# Changing a nanobody against a Methanomicrobiales nucleotidyltransferase domain-containing protein

The target is a nucleotidyltransferase domain-containing protein from Methanomicrobiales, possibly a single domain of it: MGKPVLTELFKTEERIRILRYVAGQRQVTTTAVAGATETSKPLVSRYLRLLVKGGFCTQRGRAYTWNENARSLAVKRLLNIDLLAAAVPLPEWSRGIGIYGSYAEGTNTADSDLDLWVLVDEYTPDLEIPAARVEKDASAAAGTEANLLILTPERLSDLRETDQPFYTSLIRSSVTLEGASIDNA

The starting nanobody, numbered sequentially along its chain, is: QVQLVESGGGLVQAGGSLRLSCAVSGRPASLYLMGWFRQAPGKEREFVAGISPYGVLTYVADSAKGRFTISRDNAKNSVYLQMDSLKPEDTALYYCAAVLPFNLRGIGNEKKYDYWGQGTQVTVSS

Predicted complex (target, then binder):
Amino acid sequence: MGKPVLTELFKTEERIRILRYVAGQRQVTTTAVAGATETSKPLVSRYLRLLVKGGFCTQRGRAYTWNENARSLAVKRLLNIDLLAAAVPLPEWSRGIGIYGSYAEGTNTADSDLDLWVLVDEYTPDLEIPAARVEKDASAAAGTEANLLILTPERLSDLRETDQPFYTSLIRSSVTLEGASIDNA
Amino acid sequence: QVQLVESGGGLVQAGGSLRLSCAVSGRPASLYLMGWFRQAPGKEREFVAGISPYGVLTYVADSAKGRFTISRDNAKNSVYLQMDSLKPEDTALYYCAAVLPFNLRGIGNEKKYDYWGQGTQVTVSS
């Protein structure tokens, strides 16, 4: 069996830094990864070969492409949740917070926005500044533009009735980071 | 099925004022982050101003700062763009746009807006 064990995949902080970068790009080279992660080329080269052998990447020439198979999607989802759960804690004014879209599915690329939702009992004017802070913090943590959708039970019901394609997509991809979920509505 | 209808455009002399209105129907306006965009002939559509669902936060593009003011009256399901000290370079077709996700960092990105009006023409003569 030529596939790496999980311990080799996550063995060191350096390897995890490389993994987060590679999984977030469409395509990389050893040189680009070494520069981006401030890691030596020999270490990056060994780890990229391990990722290829494990089926997470495909190599063509000097280029490595992140695959979208079941294990690669699961790893990227884990990395996304681990990052965002720490960076985007449940706001005191909300009942729940989560992600949807490509970050929730593990299909995000360097060009992807981060889609978040927050569930509140009632939308009020005094939530607008605190919600902007959540969006800003999430954007900083993910290194990409973050979009925060503020939901109430009433807004969820309205979406279900008036924009069913969006509602279905939201519910289907939703991952709750903390607190109450939105998929029980 | 929210619908947006702009009005208040027209011909005005440089230095003059216009007030554009965006009537929101089908859904309450307070559900949406709203923006004004404009497109001059031969140019790309550009952001003018944006406003949060209750108007606590507003943003105005640098080209319009100090001259344009965005506001809303949710009781009337309407969003407004007050345009003062108009210049010939403000000549454009002005669009109202709406989106459900609250996204202040992307307020100037037209690709974030799901619903658009047909536009109202503003022409500023010298």
């Amino acid at each position: 069996m030529g596939k790496p064990v999980l311990t080799e995949l996550f063995k060191t902080e350096e390897r995890i830094r490389i993994l987060r970068y590679v999984a977030g790009q469409r395509q990389v080279t050893t040189t680009a990864v070494a520069g981006a992660t401030e890691t030596s080329k020999p270490l990056v080269s060994r780890y990229l070969r391990l990722l290829v052998k494990g089926g997470f990447c495909t190599q063509r020439g000097r280029a490595y492409t992140w695959n979208e198979n079941a294990r690669s999607l699961a790893v990227k989802r884990l990395l996304n949740i681990d990052l965002l759960a720490a960076a985007v804690p449940l706001p005191e004014w909300s009942r729940g917070i989560g992600i949807y879209g490509s970050y929730a599915e593990g299909t995000n690329t360097a060009d992807s926005d981060l889609d978040l939702w927050v569930l509140v009992d009632e939308y009020t004017p005094d939530l607008e500044i605190p919600a902007a802070r959540v969006e800003k913090d999430a954007s900083a943590a993910a290194g990409t533009e973050a979009n925060l959708l503020i939901l109430t039970p009433e807004r969820l019901s309205d979406l279900r009735e008036t924009d069913q394609p969006f509602y279905t997509s939201l519910i289907r991809s939703s991952v709750t980071l903390e607190g109450a979920s939105i998929d029980n509505a | 099925q929210v619908q947006l209808v702009e009005s208040g455009g027209g011909l005005v002399q440089a230095g003059g004022s216009l007030r554009l209105s965006c009537a929101v129907s089908g859904r309450p306006a307070s559900l949406y982050l709203m923006g004004w965009f404009r497109q001059a002939p031969g140019k790309e559509r550009e952001f003018v101003a944006g406003i949060s669902p209750y108007g606590v936060l507003t943003y105005v593009a640098d080209s319009a700062k100090g001259r344009f003011t965005i506001s809303r009256d949710n009781a009337k399901n309407s969003v407004y763009l007050q345009m003062d000290s108009l210049k010939p370079e403000d000549t454009a077709l002005y669009y109202c746009a709406a989106v459900l996700p609250f996204n202040l960092r992307g307020i100037g990105n037209e690709k974030k807006y799901d619903y658009w009006g047909q536009g109202t023409q503003v022409t500023v003569s010298s």

All structures and effects on binding described here are computed predictions, not measurements.

## N103S

Binder Asn103, in CDR3, hydrogen-bonds to the target's Asn147 and rests against it. With serine here, predicted binding is about the same, so the starting design remains the reference, the best design so far. Ser103 keeps those contacts and adds a hydrogen bond to target Glu135, suggesting that one small polar residue can stand in for another.

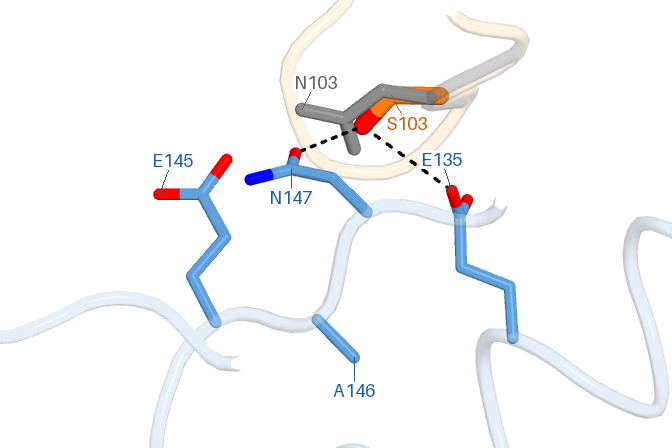
N103S near target Glu135, Glu145 and Asn147, with the old side chain gray, the new one orange and target residues blue. In every panel, a dashed line is a polar contact in that particular model; the discussion ignores those that don't recur across predictions.

## Y54A

In CDR2, Tyr54 lies against the target's Tyr123 and Pro125, with a backbone hydrogen bond to Glu128. The alanine candidate is predicted to bind more tightly and becomes the reference. Ala54 gives up Tyr123 but retains the other contacts. The ring is evidently dispensable, and a methyl group may let the loop settle more comfortably.

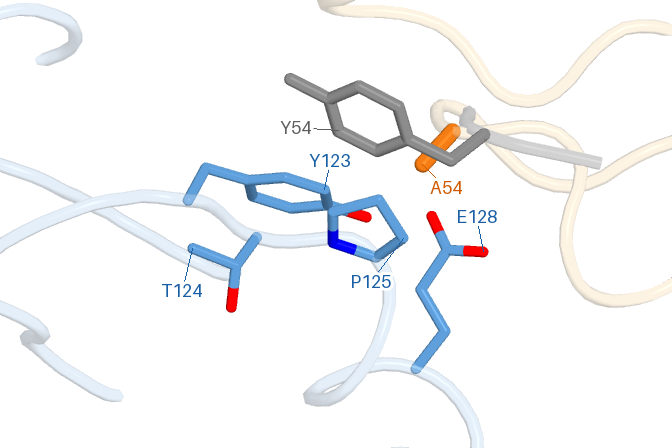
Y54A beside target Tyr123, Pro125 and Glu128.

## L100F

Leu100 of CDR3 sits on a hydrophobic target patch formed by Leu149, Leu159 and Phe166. Phenylalanine leaves the modelled interaction essentially unchanged and is not kept. Its ring touches Leu159 and Arg155, apparently trading one set of contacts for a comparable one.

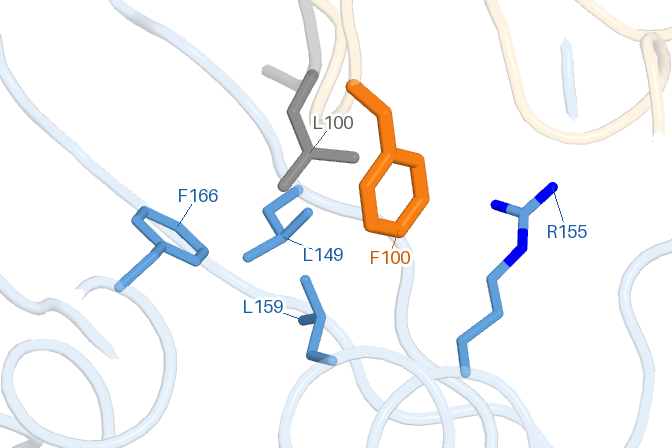
L100F among target Leu149, Arg155, Leu159 and Phe166.

## L100D

Aspartate now replaces the same leucine on that patch. This candidate is a far poorer predicted binder and is dropped. No reliable bound arrangement emerges, probably because a carboxylate would have to shed water against nonpolar side chains with little in return.

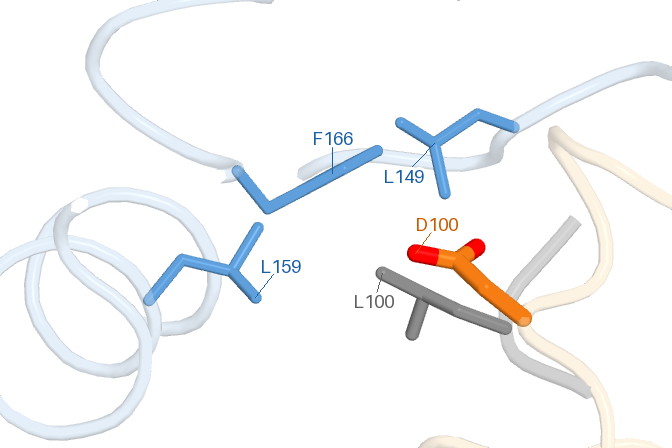
L100D laid onto the earlier design's pose, near target Leu149, Leu159 and Phe166.

## F102P

CDR3's Phe102 leans on the target helix at Glu128, Ala131 and Ala132, and forms a backbone-to-backbone hydrogen bond with Leu148. With proline, the modelled interaction gets weaker, so phenylalanine stays. Pro102 only grazes target Tyr123, Leu148, Leu149 and Ile150, while binder Arg105 swaps its hydrogen bond to Ser139 for a backbone one to Glu135. Proline lacks both an aromatic ring and a backbone NH, and either loss could matter.

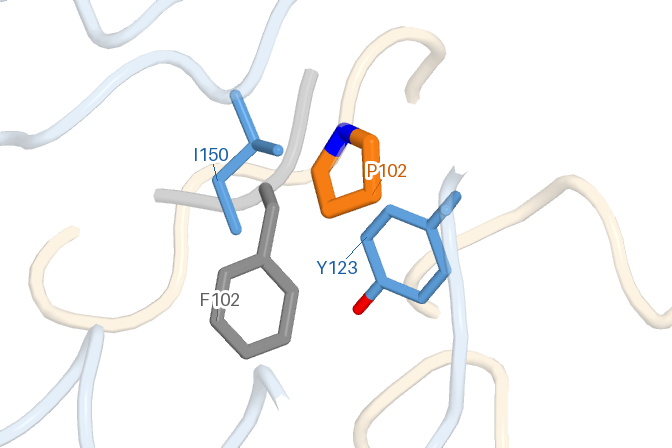
F102P near target Tyr123 and Ile150, with the old binder laid onto the new pose.

## L57R

Leu57 in CDR2 touches the target's Glu128. The arginine candidate underperforms badly in silico and is discarded. Its placement is too uncertain to read contacts from. Although pairing with the glutamate looks plausible, a long, charged side chain may fit poorly against this helix.

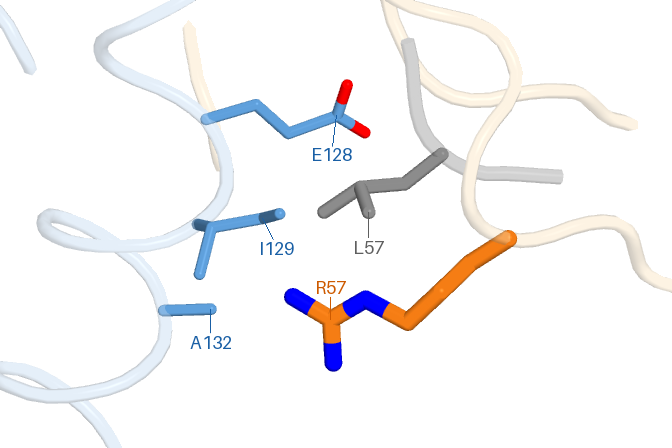
L57R near target Glu128, Ile129 and Ala132.

## S52R

Ser52, also in CDR2, hydrogen-bonds to target Glu128. With arginine, the nanobody is predicted to bind much more weakly, and serine is retained. The complex has no dependable model, but a likely explanation is that arginine is too large for the space a short hydroxyl side chain occupies.

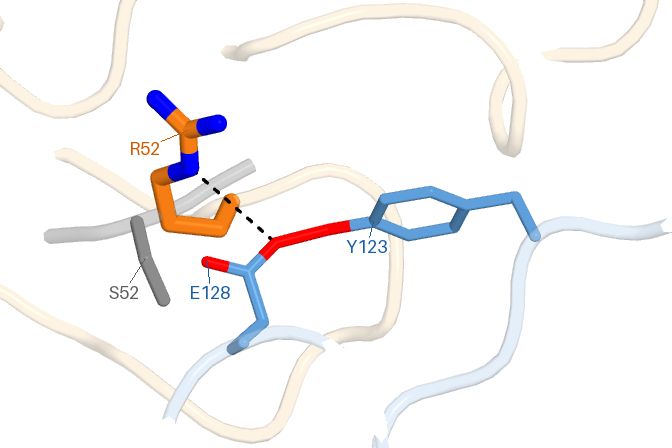
S52R near target Tyr123 and Glu128.

## A54D

The reference's Ala54 contacts target Pro125 and makes a backbone hydrogen bond to Glu128. Aspartate weakens the modelled interaction sharply, so alanine stays. No convincing complex is predicted, perhaps because the new negative charge repels Glu128. Being smaller than tyrosine is apparently not enough here.

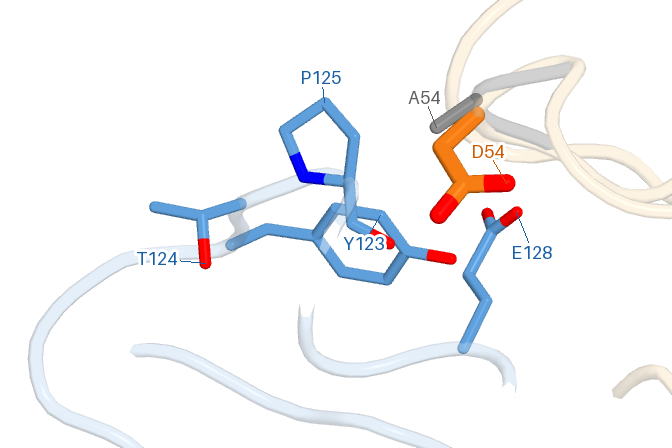
A54D laid onto the earlier design's pose, near target Tyr123, Pro125 and Glu128.

## V56F

Val56 of CDR2 nestles against target Pro125, Glu128 and Ile129, with a backbone hydrogen bond to Glu128. The phenylalanine candidate is a poorer predicted binder and is set aside. Phe56 keeps that bond and touches Pro125 and Ile129, but no longer packs against Glu128, while binder Ala54 gains contact with Tyr123. The bulkier ring may nudge the loop out of a snug fit.

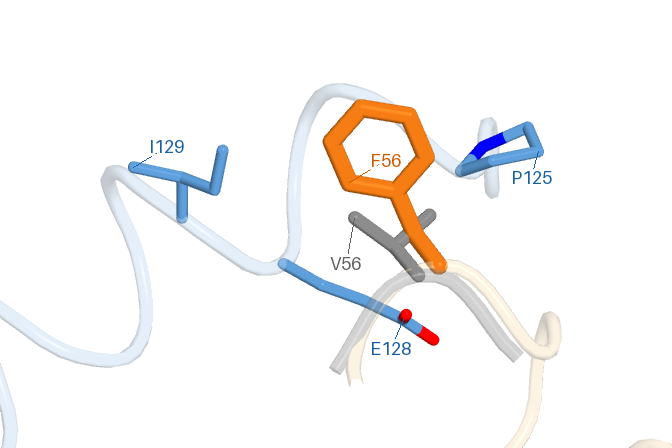
V56F against target Pro125, Glu128 and Ile129.

## N103H

Histidine is next at binder Asn103, which hydrogen-bonds to and rests on target Asn147. The candidate performs about as well as the reference in silico and is not adopted. His103 still touches Asn147 but loses the hydrogen bond, so that bond alone seems to contribute little.

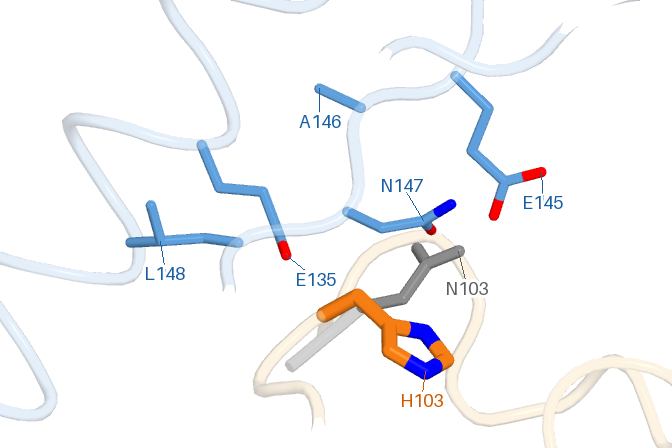
N103H near target Glu135, Glu145 and Asn147.

## P53S

Pro53 in CDR2 lies against the target's Tyr123. With serine, the nanobody is predicted to bind far more weakly, and proline is kept. Ser53 preserves the contact and even adds a backbone hydrogen bond to Glu128. In CDR3, however, Phe102 loses contact with target Ala131, and Arg105 loses its hydrogen bond to Ser139. Proline's rigidity may help position the whole binding surface.

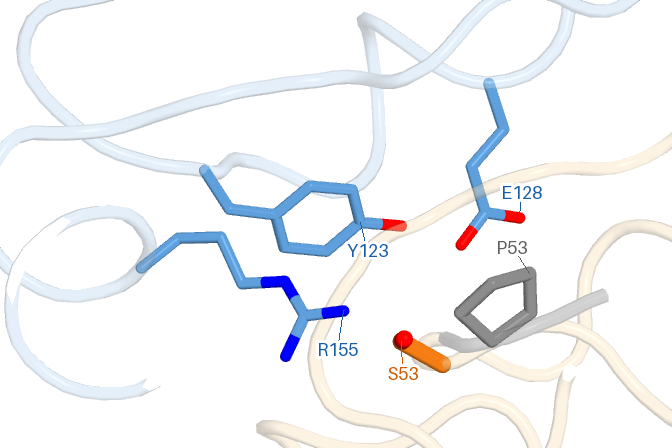
P53S near target Tyr123, Glu128 and Arg155.

## L31P

In CDR1, Leu31 rests on the target's Arg155. Proline makes no clear difference to predicted binding and is not carried forward. It only brushes Arg155, which suggests that leucine's fuller contact is worth little.

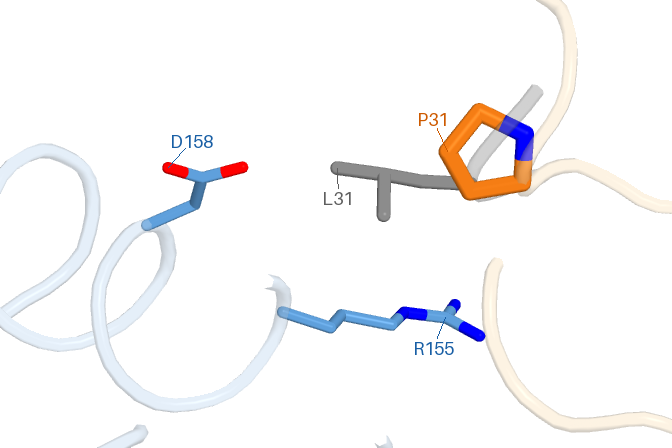
L31P near target Arg155 and Asp158.

## S52Y

Tyrosine now replaces binder Ser52, the hydrogen-bond partner of target Glu128. The candidate underperforms by a wide margin in silico and is rejected. As with arginine, no trustworthy pose results. Both replacements can donate hydrogen bonds, so their bulk is the likelier problem.

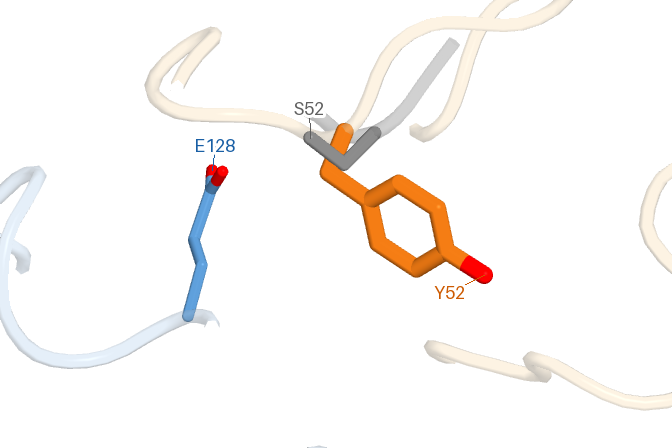
S52Y near target Glu128.

## L31V

This change shortens binder Leu31, which contacts target Arg155, to valine. The modelled interaction gets stronger, and the candidate becomes the reference, carrying L31V/Y54A. Val31 rests on the same arginine, so the contacts do not explain the gain.

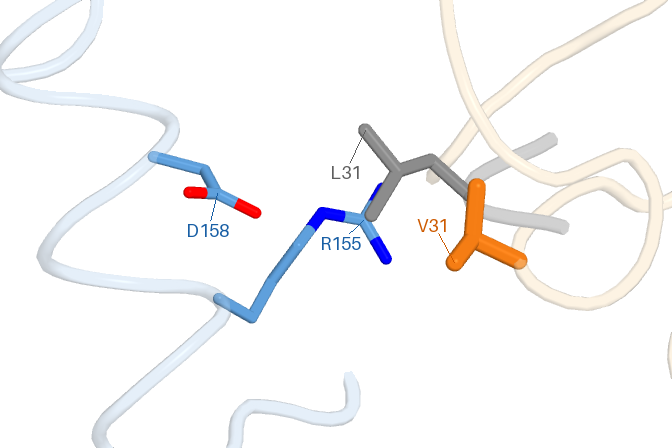
L31V near target Arg155 and Asp158.

## P101I

Pro101 in CDR3 touches the target's Asn147. The isoleucine candidate outperforms the reference in silico and replaces it, keeping both earlier changes. Ile101 contacts Asn147 and also reaches Leu149, while binder Asn103 stops packing against Asn147. The added hydrophobic contact with the target strand probably helps, as might a less constrained backbone.

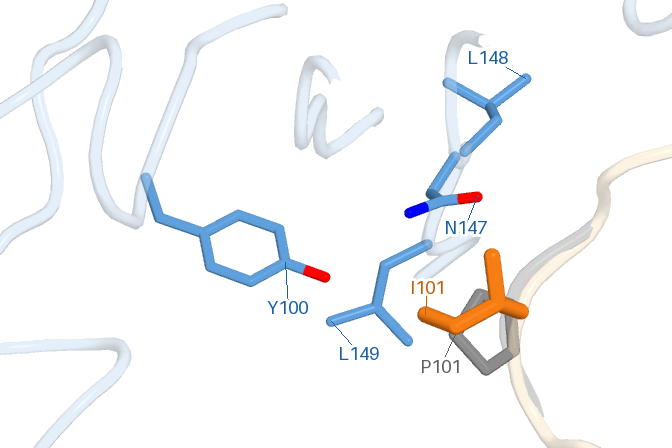
P101I beside target Asn147, Leu148 and Leu149.

## N103L

In the current reference, Asn103 hydrogen-bonds to target Glu145 and Asn147. With leucine, the nanobody is predicted to bind more weakly, so asparagine stays. Leu103 touches Asn147 but forms neither bond. Binder Lys112 gains a hydrogen bond to Asn147, and Arg105 loses its backbone bond to Glu135. Since serine and histidine are tolerated in an earlier reference, the likely problem is a wholly nonpolar side chain in polar surroundings.

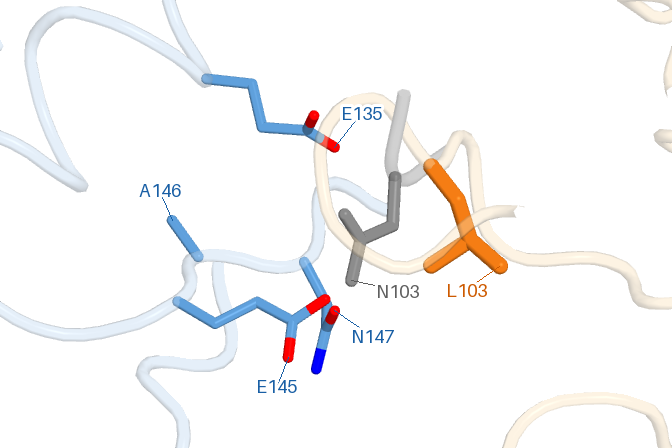
N103L near target Glu135, Glu145 and Asn147.

## The resulting design

The best design carries L31V/Y54A/P101I. It is a far better predicted binder than the starting nanobody, and its interface is modelled with confidence.

Its sequence is: QVQLVESGGGLVQAGGSLRLSCAVSGRPASVYLMGWFRQAPGKEREFVAGISPAGVLTYVADSAKGRFTISRDNAKNSVYLQMDSLKPEDTALYYCAAVLIFNLRGIGNEKKYDYWGQGTQVTVSS

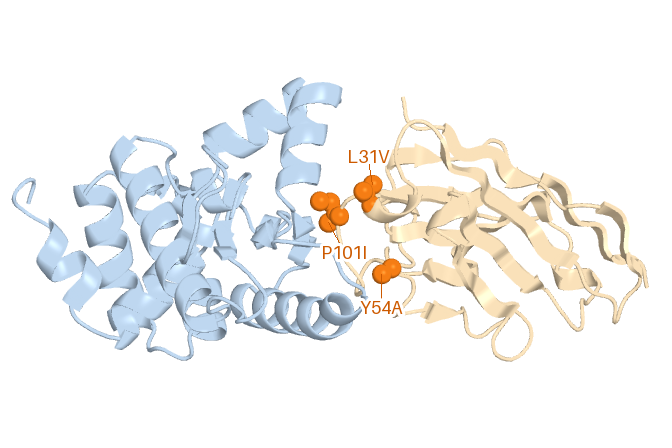
The final complex, with the target pale blue, the binder pale orange and side chains that differ from the start as orange spheres.

## What the predictions favor against this target

Around target Tyr123, Pro125, Glu128 and Ile129, the predictions favor a compact CDR2: small, polar Ser52, rigid Pro53, and nonpolar Ala54, Val56 and Leu57. Avoid bulk at 52, 54 and 56, serine at 53 and aspartate at 54. Arginine at 52 or 57 fares poorly despite the nearby glutamate.

Along the target strand from Asn147 to Ile150 and its neighboring helices, they favor a hydrophobic stretch of CDR3: leucine or phenylalanine at 100, isoleucine at 101, and phenylalanine at 102 with its backbone bond to Leu148. Avoid aspartate at 100 and proline at 102. Position 103 accepts several polar residues but disfavors leucine. In CDR1, valine is the preferred residue tried at 31, against target Arg155.

The remaining contacts are modelled but untested by changes. Binder Arg27 forms a salt bridge with target Asp158 and a hydrogen bond to Thr162, Leu104 rests on Ala132 and Glu135, Arg105 hydrogen-bonds to Glu135 and Ser139, and Lys112 forms salt bridges with Asp113 and Glu145.